The target was a bacterial DUF1874 domain-containing protein.

Target sequence: MKLGLLNTSICTACGTFKLEDLTIEEAKKIAKENKNNLLSAIGHDSTAEIMSEILEVPVEVNRIQFVQEAGQAALVFKILGRPKEGQILDKKAVEEIGYKFQLLGRLD

Starting nanobody, numbered sequentially along the chain: EVQLLESGGGLVQPGGSLRLSCAASGFLSDSYVMSWVRQAPGKGPEWVSGIIIVIDFTYYARSVEGRFTISRDNSKNTLYLQMNSLRAEDTAVYYCAKVRGLTLRPLEEYFDHRGQGTLVTVSS

All the structures and effects on binding described here were computed by a prediction model, not measured in a lab.

With Ser31Arg and Ile52Thr, the first mutant ranked alongside the starting design, the initial reference, in predicted binding. Ser31 in CDR1 had rested against the target's Lys29 and Glu33 and hydrogen-bonded to the latter, while Ile52 in CDR2 had only grazed target Leu103. Neither replacement kept a steady contact, and binder Thr103 also let go of target Met1. Those contacts seemed dispensable, but with nothing gained, neither mutation was kept.

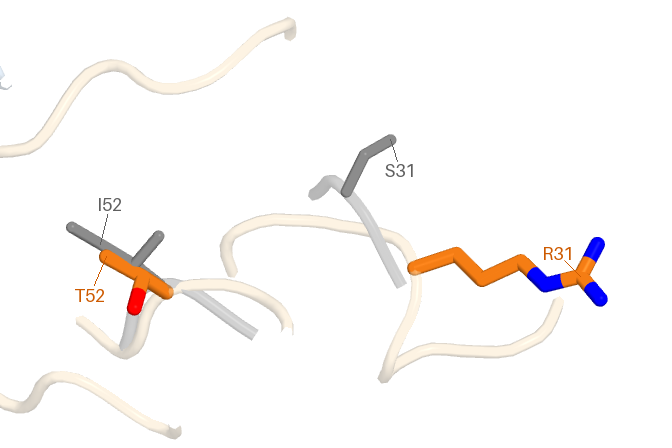
Ser31Arg and Ile52Thr, with the old binder laid onto the new pose, old side chains in gray and new ones in orange; target residues, blue in other close-ups, are too distant to be drawn. The close-ups each come from a single predicted structure, whose polar contacts are dashed; the text goes by what most predictions agree on, which may be fewer bonds.

Gly101Asn brought no real change in predicted binding. This CDR3 glycine had brushed target Asn34, and the asparagine reached Met1 and Asn37 of the target as well, but just as lightly. There was apparently room for a side chain without much for it to hold, and the glycine stayed.

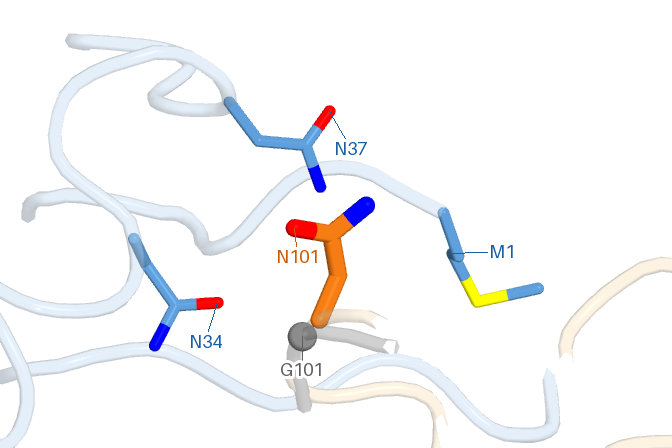
Gly101Asn with target Met1, Asn34 and Asn37.

Ser29Ile and Ile55Thr, placed together in the reference, seemed highly favorable to predicted binding. In CDR2, Ile55 had packed against target Leu22, and the smaller threonine kept that contact while adding Ile30 on the target's helix. In CDR1, Ser29 had skimmed target Glu33, whereas Ile29 had no steady partner. Elsewhere, binder Leu104 gained target Leu107, while binder Ser31 lost its packing on the helix and binder Leu102 left target Ala73. A closer fit of CDR2 was a plausible cause, though neither mutation was tested alone. This mutant became the reference.

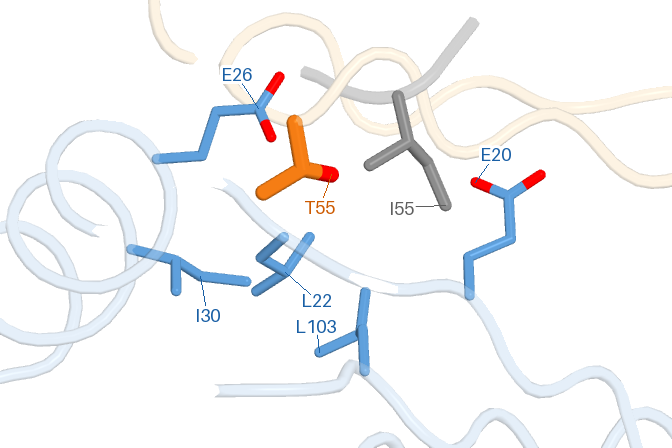
Ile55Thr with target Glu20, Leu22, Glu26, Ile30 and Leu103.

Leu102Trp and Arg105Ser were modeled next, and they appeared to impair binding. In CDR3, Leu102 had sat against Leu3 on a target strand, but the tryptophan lay against the target's helical Ile30 and Asn34 instead. Binder Val54 meanwhile shifted from target Ile30 to Lys29, as if crowded out by the ring. Arg105 had only skimmed target Gly71 and Leu107, and serine retained the light touch on Gly71. The two effects could not be separated, and both mutations were dropped.

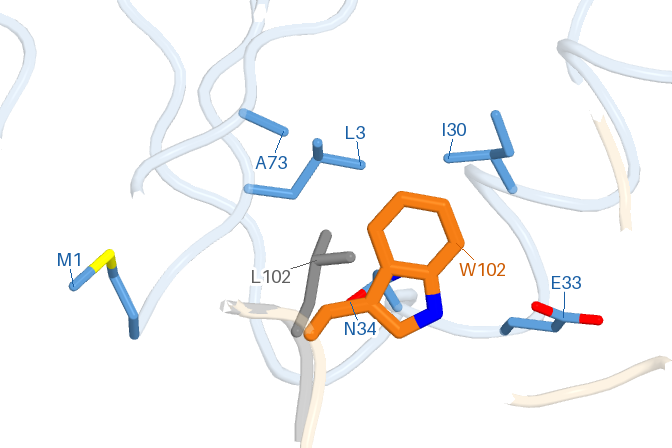
Leu102Trp with target Met1, Leu3, Ile30, Glu33, Asn34 and Ala73.

Val54Ile made predicted binding much weaker. The CDR2 valine had nestled against target Ile30 and Glu33, whereas isoleucine sat further along the helix, on Glu26 and Lys29. Binder Leu102 picked up target Asn34 and Ala73, which did not compensate. In this background, one extra methylene was apparently enough to move the residue off a hydrophobic partner and onto charged ones.

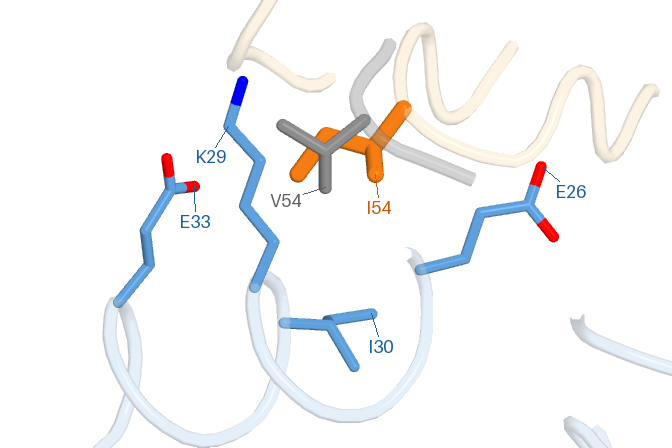
Val54Ile with target Glu26, Lys29, Ile30 and Glu33.

Against the target, the Val54Trp mutant was predicted to perform far worse than the reference. Tryptophan spread across target Glu26, Lys29 and Ile30, giving up the valine's contact with Glu33. Binder Thr55 traded target Ile30 for Glu26, and binder Leu102 traded target Leu3 for Ala73. The large ring probably unseated other parts of the binder, and a new hydrogen bond from binder Arg105 to the backbone of target Leu107 did not rescue it.

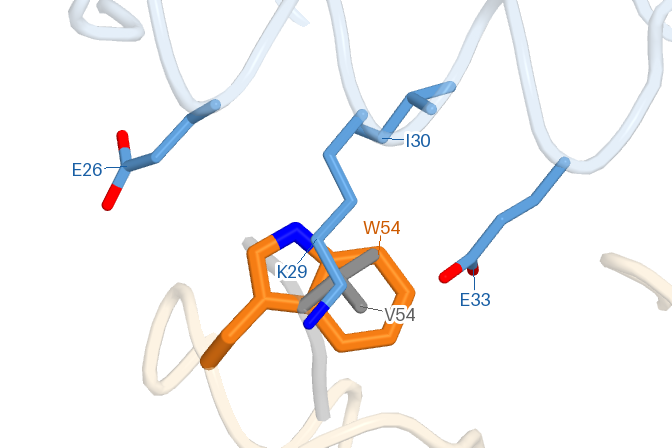
Val54Trp beside target Glu26, Lys29, Ile30 and Glu33.

With Leu104Gln, the binder ranked far below the reference in predicted binding. Leu104 in CDR3 had formed a backbone-to-backbone hydrogen bond with target Gly71 and packed against target Gly71, Gly105 and Leu107. The mutant could not be placed reliably on the target, so its contacts were unknown. Glycines leave backbone exposed for a nonpolar side chain to cover, and a polar amide was presumably a poor substitute in that role.

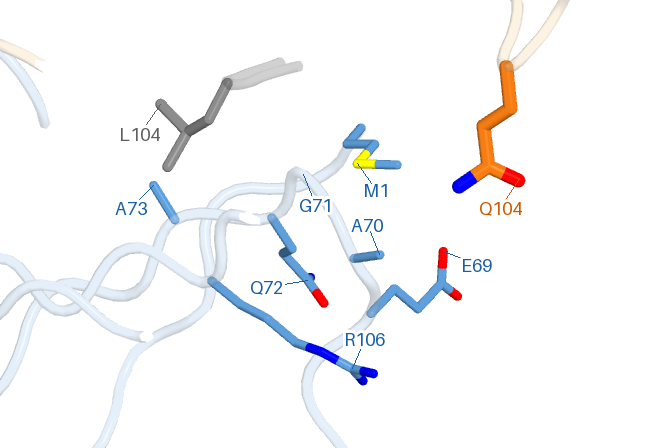
Leu104Gln laid onto the earlier design's pose, with target residues including Ala70, Gly71, Gln72, Ala73 and Arg106.

Thr55Tyr gave a much worse predicted binder. Threonine had fitted against target Leu22 and Ile30, and with tyrosine no trustworthy binding arrangement emerged. The position had accommodated both isoleucine and threonine, so the likeliest reading was that it had room for a compact, branched side chain but not for a long aromatic one.

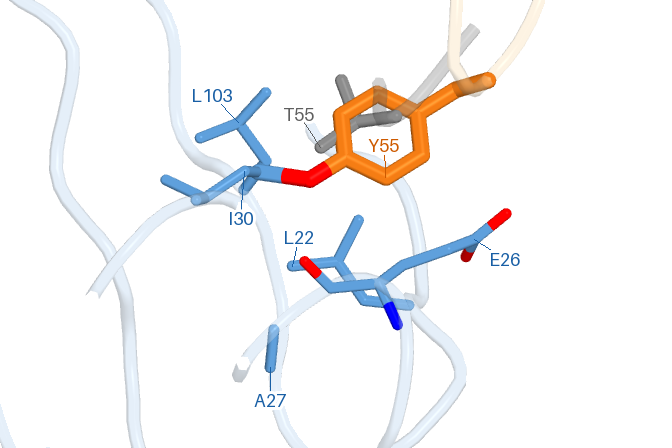
Thr55Tyr with target Leu22, Glu26, Ala27, Ile30 and Leu103.

Leu104Ile, introduced into the reference, seemed unfavorable to modeled binding. The isomer kept leucine's backbone hydrogen bond and its packing partners, and even added target Arg106. The losses appeared in CDR2: binder Val54 and Thr55 left target Ile30 for Lys29 and Glu26 respectively, and binder Phe57 moved from target Lys18 to Leu22. Branching closer to the backbone may have tilted the whole binder, which suggested that shape mattered here as well as hydrophobicity.

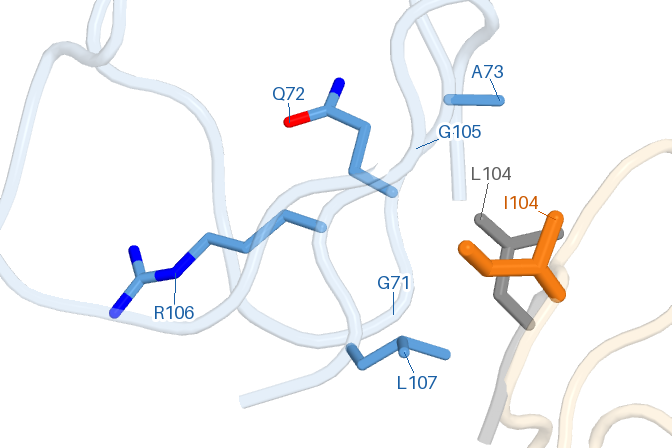
Leu104Ile with target Gly71, Gln72, Ala73, Gly105, Arg106 and Leu107.

When Val54Lys was modeled, it appeared to impair binding severely. Lysine formed a salt bridge with target Glu26 but abandoned the valine's place on Ile30 and Glu33. Binder Thr55 also came away from target Leu22 and Ile30, and binder Phe57 from target Leu103. A surface salt bridge has to compete with water, and this one probably could not repay so much lost nonpolar packing.

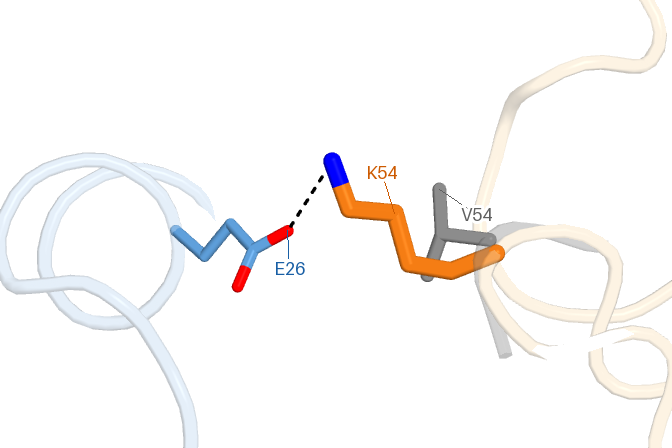
Val54Lys with target Glu26, the old binder laid onto the new pose.

Val54Glu together with Tyr59Glu made predicted binding far weaker. In the reference, binder Val54 had lain against target Ile30 and Glu33, and binder Tyr59 against target Leu107. The mutant had no dependable placement. Putting carboxylates beside nonpolar residues, one of them also near a target glutamate, could explain that, though the damage could not be assigned to either mutation. The reference still carried only Ser29Ile and Ile55Thr.

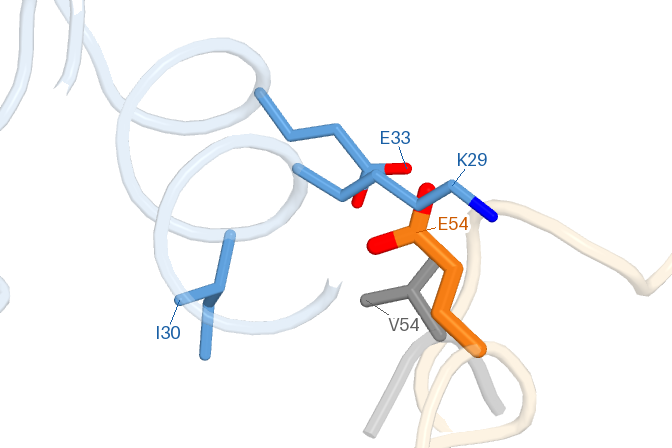
Val54Glu laid onto the earlier design's pose, with target Lys29, Ile30 and Glu33.

The Tyr110Asp mutant performed better than the reference in the predictions. Neither tyrosine nor aspartate at this CDR3 position touched the target steadily. What changed at the interface was in CDR2, where binder Thr58 gained a hydrogen bond to target Lys18. An indirect effect on loop shape was possible, but the contacts did not show how it would arise. The mutation was carried forward into a new reference.

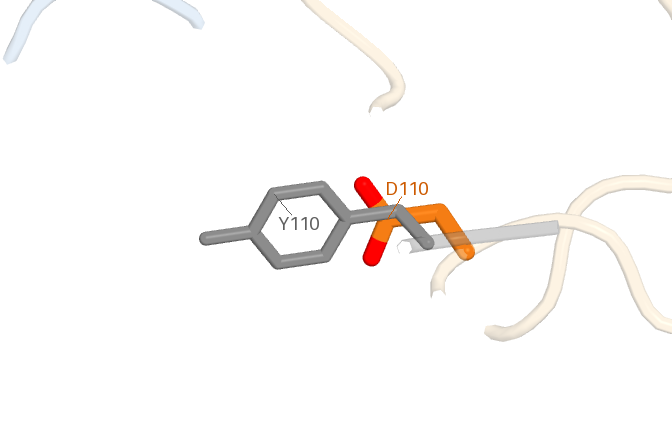
Tyr110Asp, with no target residue near enough to be drawn.

With Val54Ile, now on top of Tyr110Asp, the binder ranked level with the reference in predicted binding. In this reference the valine touched target Lys29, Ile30 and Glu33, and isoleucine kept the same partners. Earlier, the same mutation had lost Ile30 and fared badly. Its effect evidently depended on the background, perhaps through how CDR2 sat on the helix. The reference was left as it was.

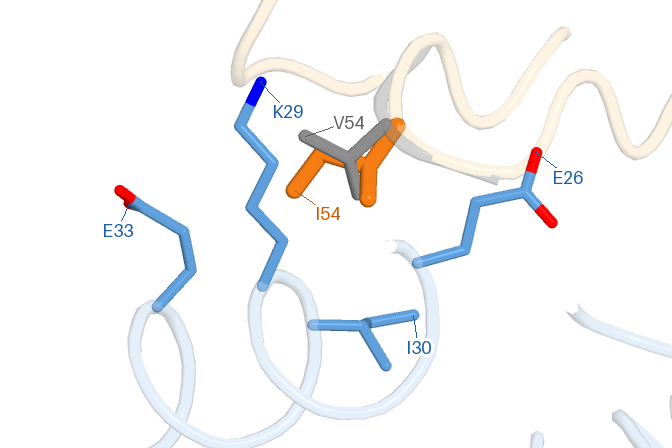
Val54Ile alongside target Glu26, Lys29, Ile30 and Glu33.

Leu102Asn plus Leu104Tyr produced a far worse binder in the model. These CDR3 leucines had supplied nonpolar contacts, Leu102 to target Leu3 and Leu104 to target Gly71, Gly105 and Leu107. With one made polar and the other enlarged to an aromatic ring, no convincing complex was predicted. Either change, or both, could have been responsible.

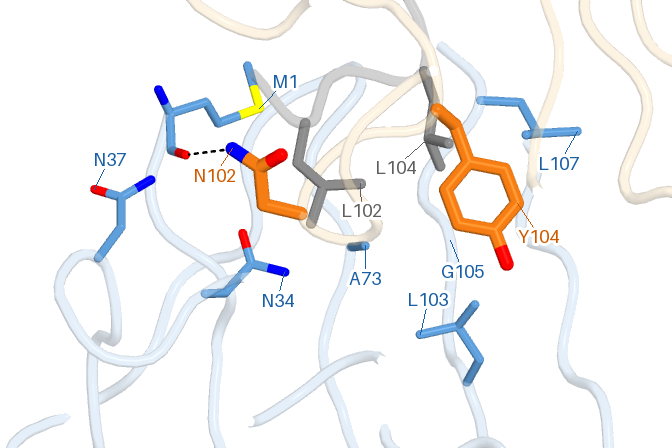
Leu102Asn and Leu104Tyr with target Met1, Asn34, Asn37, Ala73, Leu103, Gly105 and Leu107.

Leu102Phe, placed alone in the reference, seemed strongly unfavorable to predicted binding. Like the earlier tryptophan, phenylalanine left target Leu3 for Ile30 and Asn34, and it also touched target Ala73. Binder Val54 lost target Glu33, and binder Leu104 lost target Leu107. The rigid ring probably could not fit where leucine had, and disturbed its neighbors by settling elsewhere.

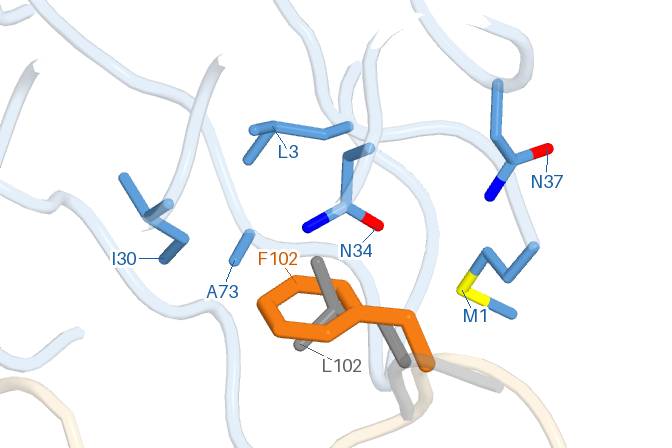
Leu102Phe with target Met1, Leu3, Ile30, Asn34, Asn37 and Ala73.

The next mutant modeled carried Phe57Asp and Arg105Leu, which appeared to impair binding greatly. Phe57 in CDR2 had covered Lys18, Glu20 and Leu103 on the target's strands. Aspartate made a salt bridge to that lysine, but lost the packing and sat near the like charge of target Glu20. In CDR3, Leu105 kept the arginine's contacts with target Ala70 and Gly71 but not Leu107. Binder Thr55 also lost target Leu22 and Ile30, among other shifts. Losing the ring and adding repulsion was a plausible cause, but the share due to Arg105Leu remained unknown.

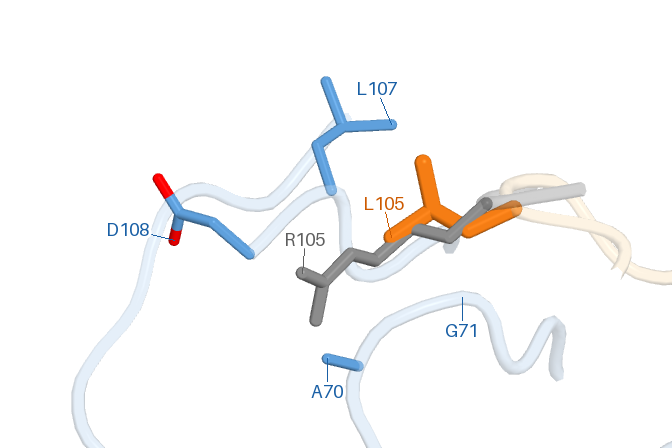
Arg105Leu with target Ala70, Gly71, Leu107 and Asp108.

Tyr32Gln combined with Val54Ile made predicted binding stronger. Position 32 in CDR1 had no steady contact with the target before or after, and Ile54 held the valine's partners, target Lys29, Ile30 and Glu33. Binder Thr55 newly reached target Leu103. Since Val54Ile alone had been neutral in this same reference, the gain pointed to Tyr32Gln, acting indirectly either by itself or with the isoleucine. Both mutations entered the reference.

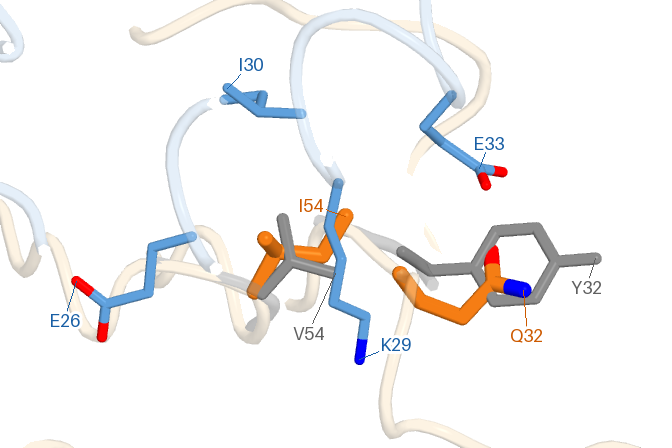
Val54Ile and Tyr32Gln with target Glu26, Lys29, Ile30 and Glu33.

Against the target, the Leu104Ser mutant was computed to perform far worse than the reference. Leucine had again been hydrogen-bonded to target Gly71 and lying against Gly71, Gly105 and Leu107, and the serine mutant could not be positioned with any certainty. Serine has the same backbone groups available for that bond, so the missing nonpolar side chain was the likely problem.

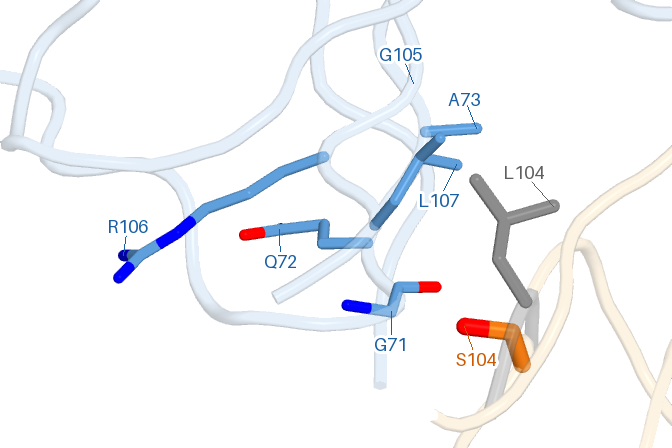
Leu104Ser with target Gly71, Gln72, Ala73, Gly105, Arg106 and Leu107.

With Asp56Arg, the binder ranked about even with the reference in predicted binding. The CDR2 aspartate had only grazed target Glu20, and arginine made similarly faint contact with target Glu20 and Glu26. Reversing a charge near acidic residues can help, but no salt bridge formed, perhaps because the position was too peripheral. The mutation was not kept.

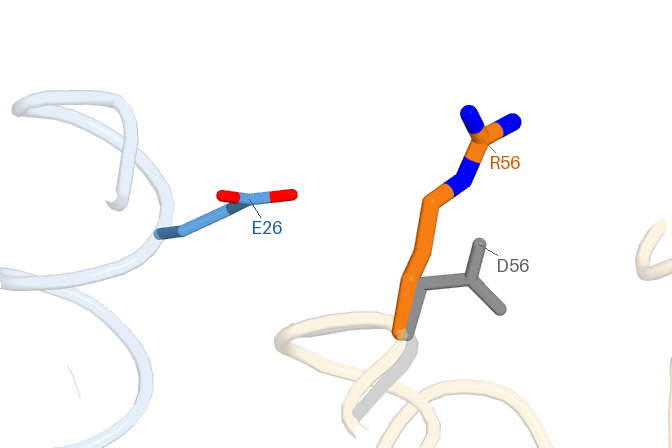
Asp56Arg with target Glu26.

The best design overall carried Ser29Ile, Tyr32Gln, Val54Ile, Ile55Thr and Tyr110Asp. It was predicted to bind far better than the starting nanobody, and its interface was modeled with confidence.

Final sequence: EVQLLESGGGLVQPGGSLRLSCAASGFLIDSQVMSWVRQAPGKGPEWVSGIIIITDFTYYARSVEGRFTISRDNSKNTLYLQMNSLRAEDTAVYYCAKVRGLTLRPLEEDFDHRGQGTLVTVSS

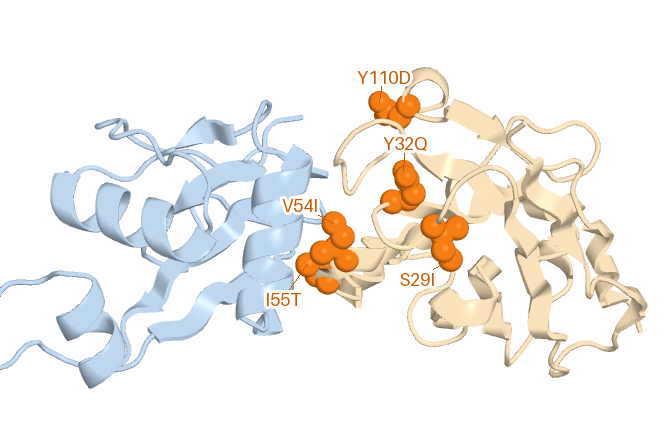
The whole final complex, with the target in pale blue, the binder in pale orange and the side chains that differ from the start as orange spheres.

For this target, the predictions favored an interface carried by CDR2 and CDR3. In CDR2, binder position 54 suited valine or, depending on the background, isoleucine, seated on target Lys29, Ile30 and Glu33. The best designs had a compact threonine at 55 against target Leu22, Ile30 and Leu103, phenylalanine at 57 across target Lys18, Glu20 and Leu103, and Thr58 hydrogen-bonded to that lysine. In CDR3, the predictions favored leucine at 102 against target Leu3, and especially leucine at 104, with its backbone bonded to target Gly71 and its side chain by target Gly105 and Leu107. Binder Arg105 lay along target Ala70, Gly71 and Leu107, though it was never changed on its own.

The predictions disfavored aromatic rings at binder positions 54, 55 and 102, every replacement tried for Leu104, and mutants that exchanged CDR2 packing for a salt bridge. CDR2 slipping off target Ile30 was a recurring warning sign, even when new contacts appeared elsewhere. Binder positions 56 and 101 tolerated the changes tried without benefit. Every predicted improvement included a mutation with no steady target contact, so such loop positions looked worth exploring, provided the central packing stayed intact.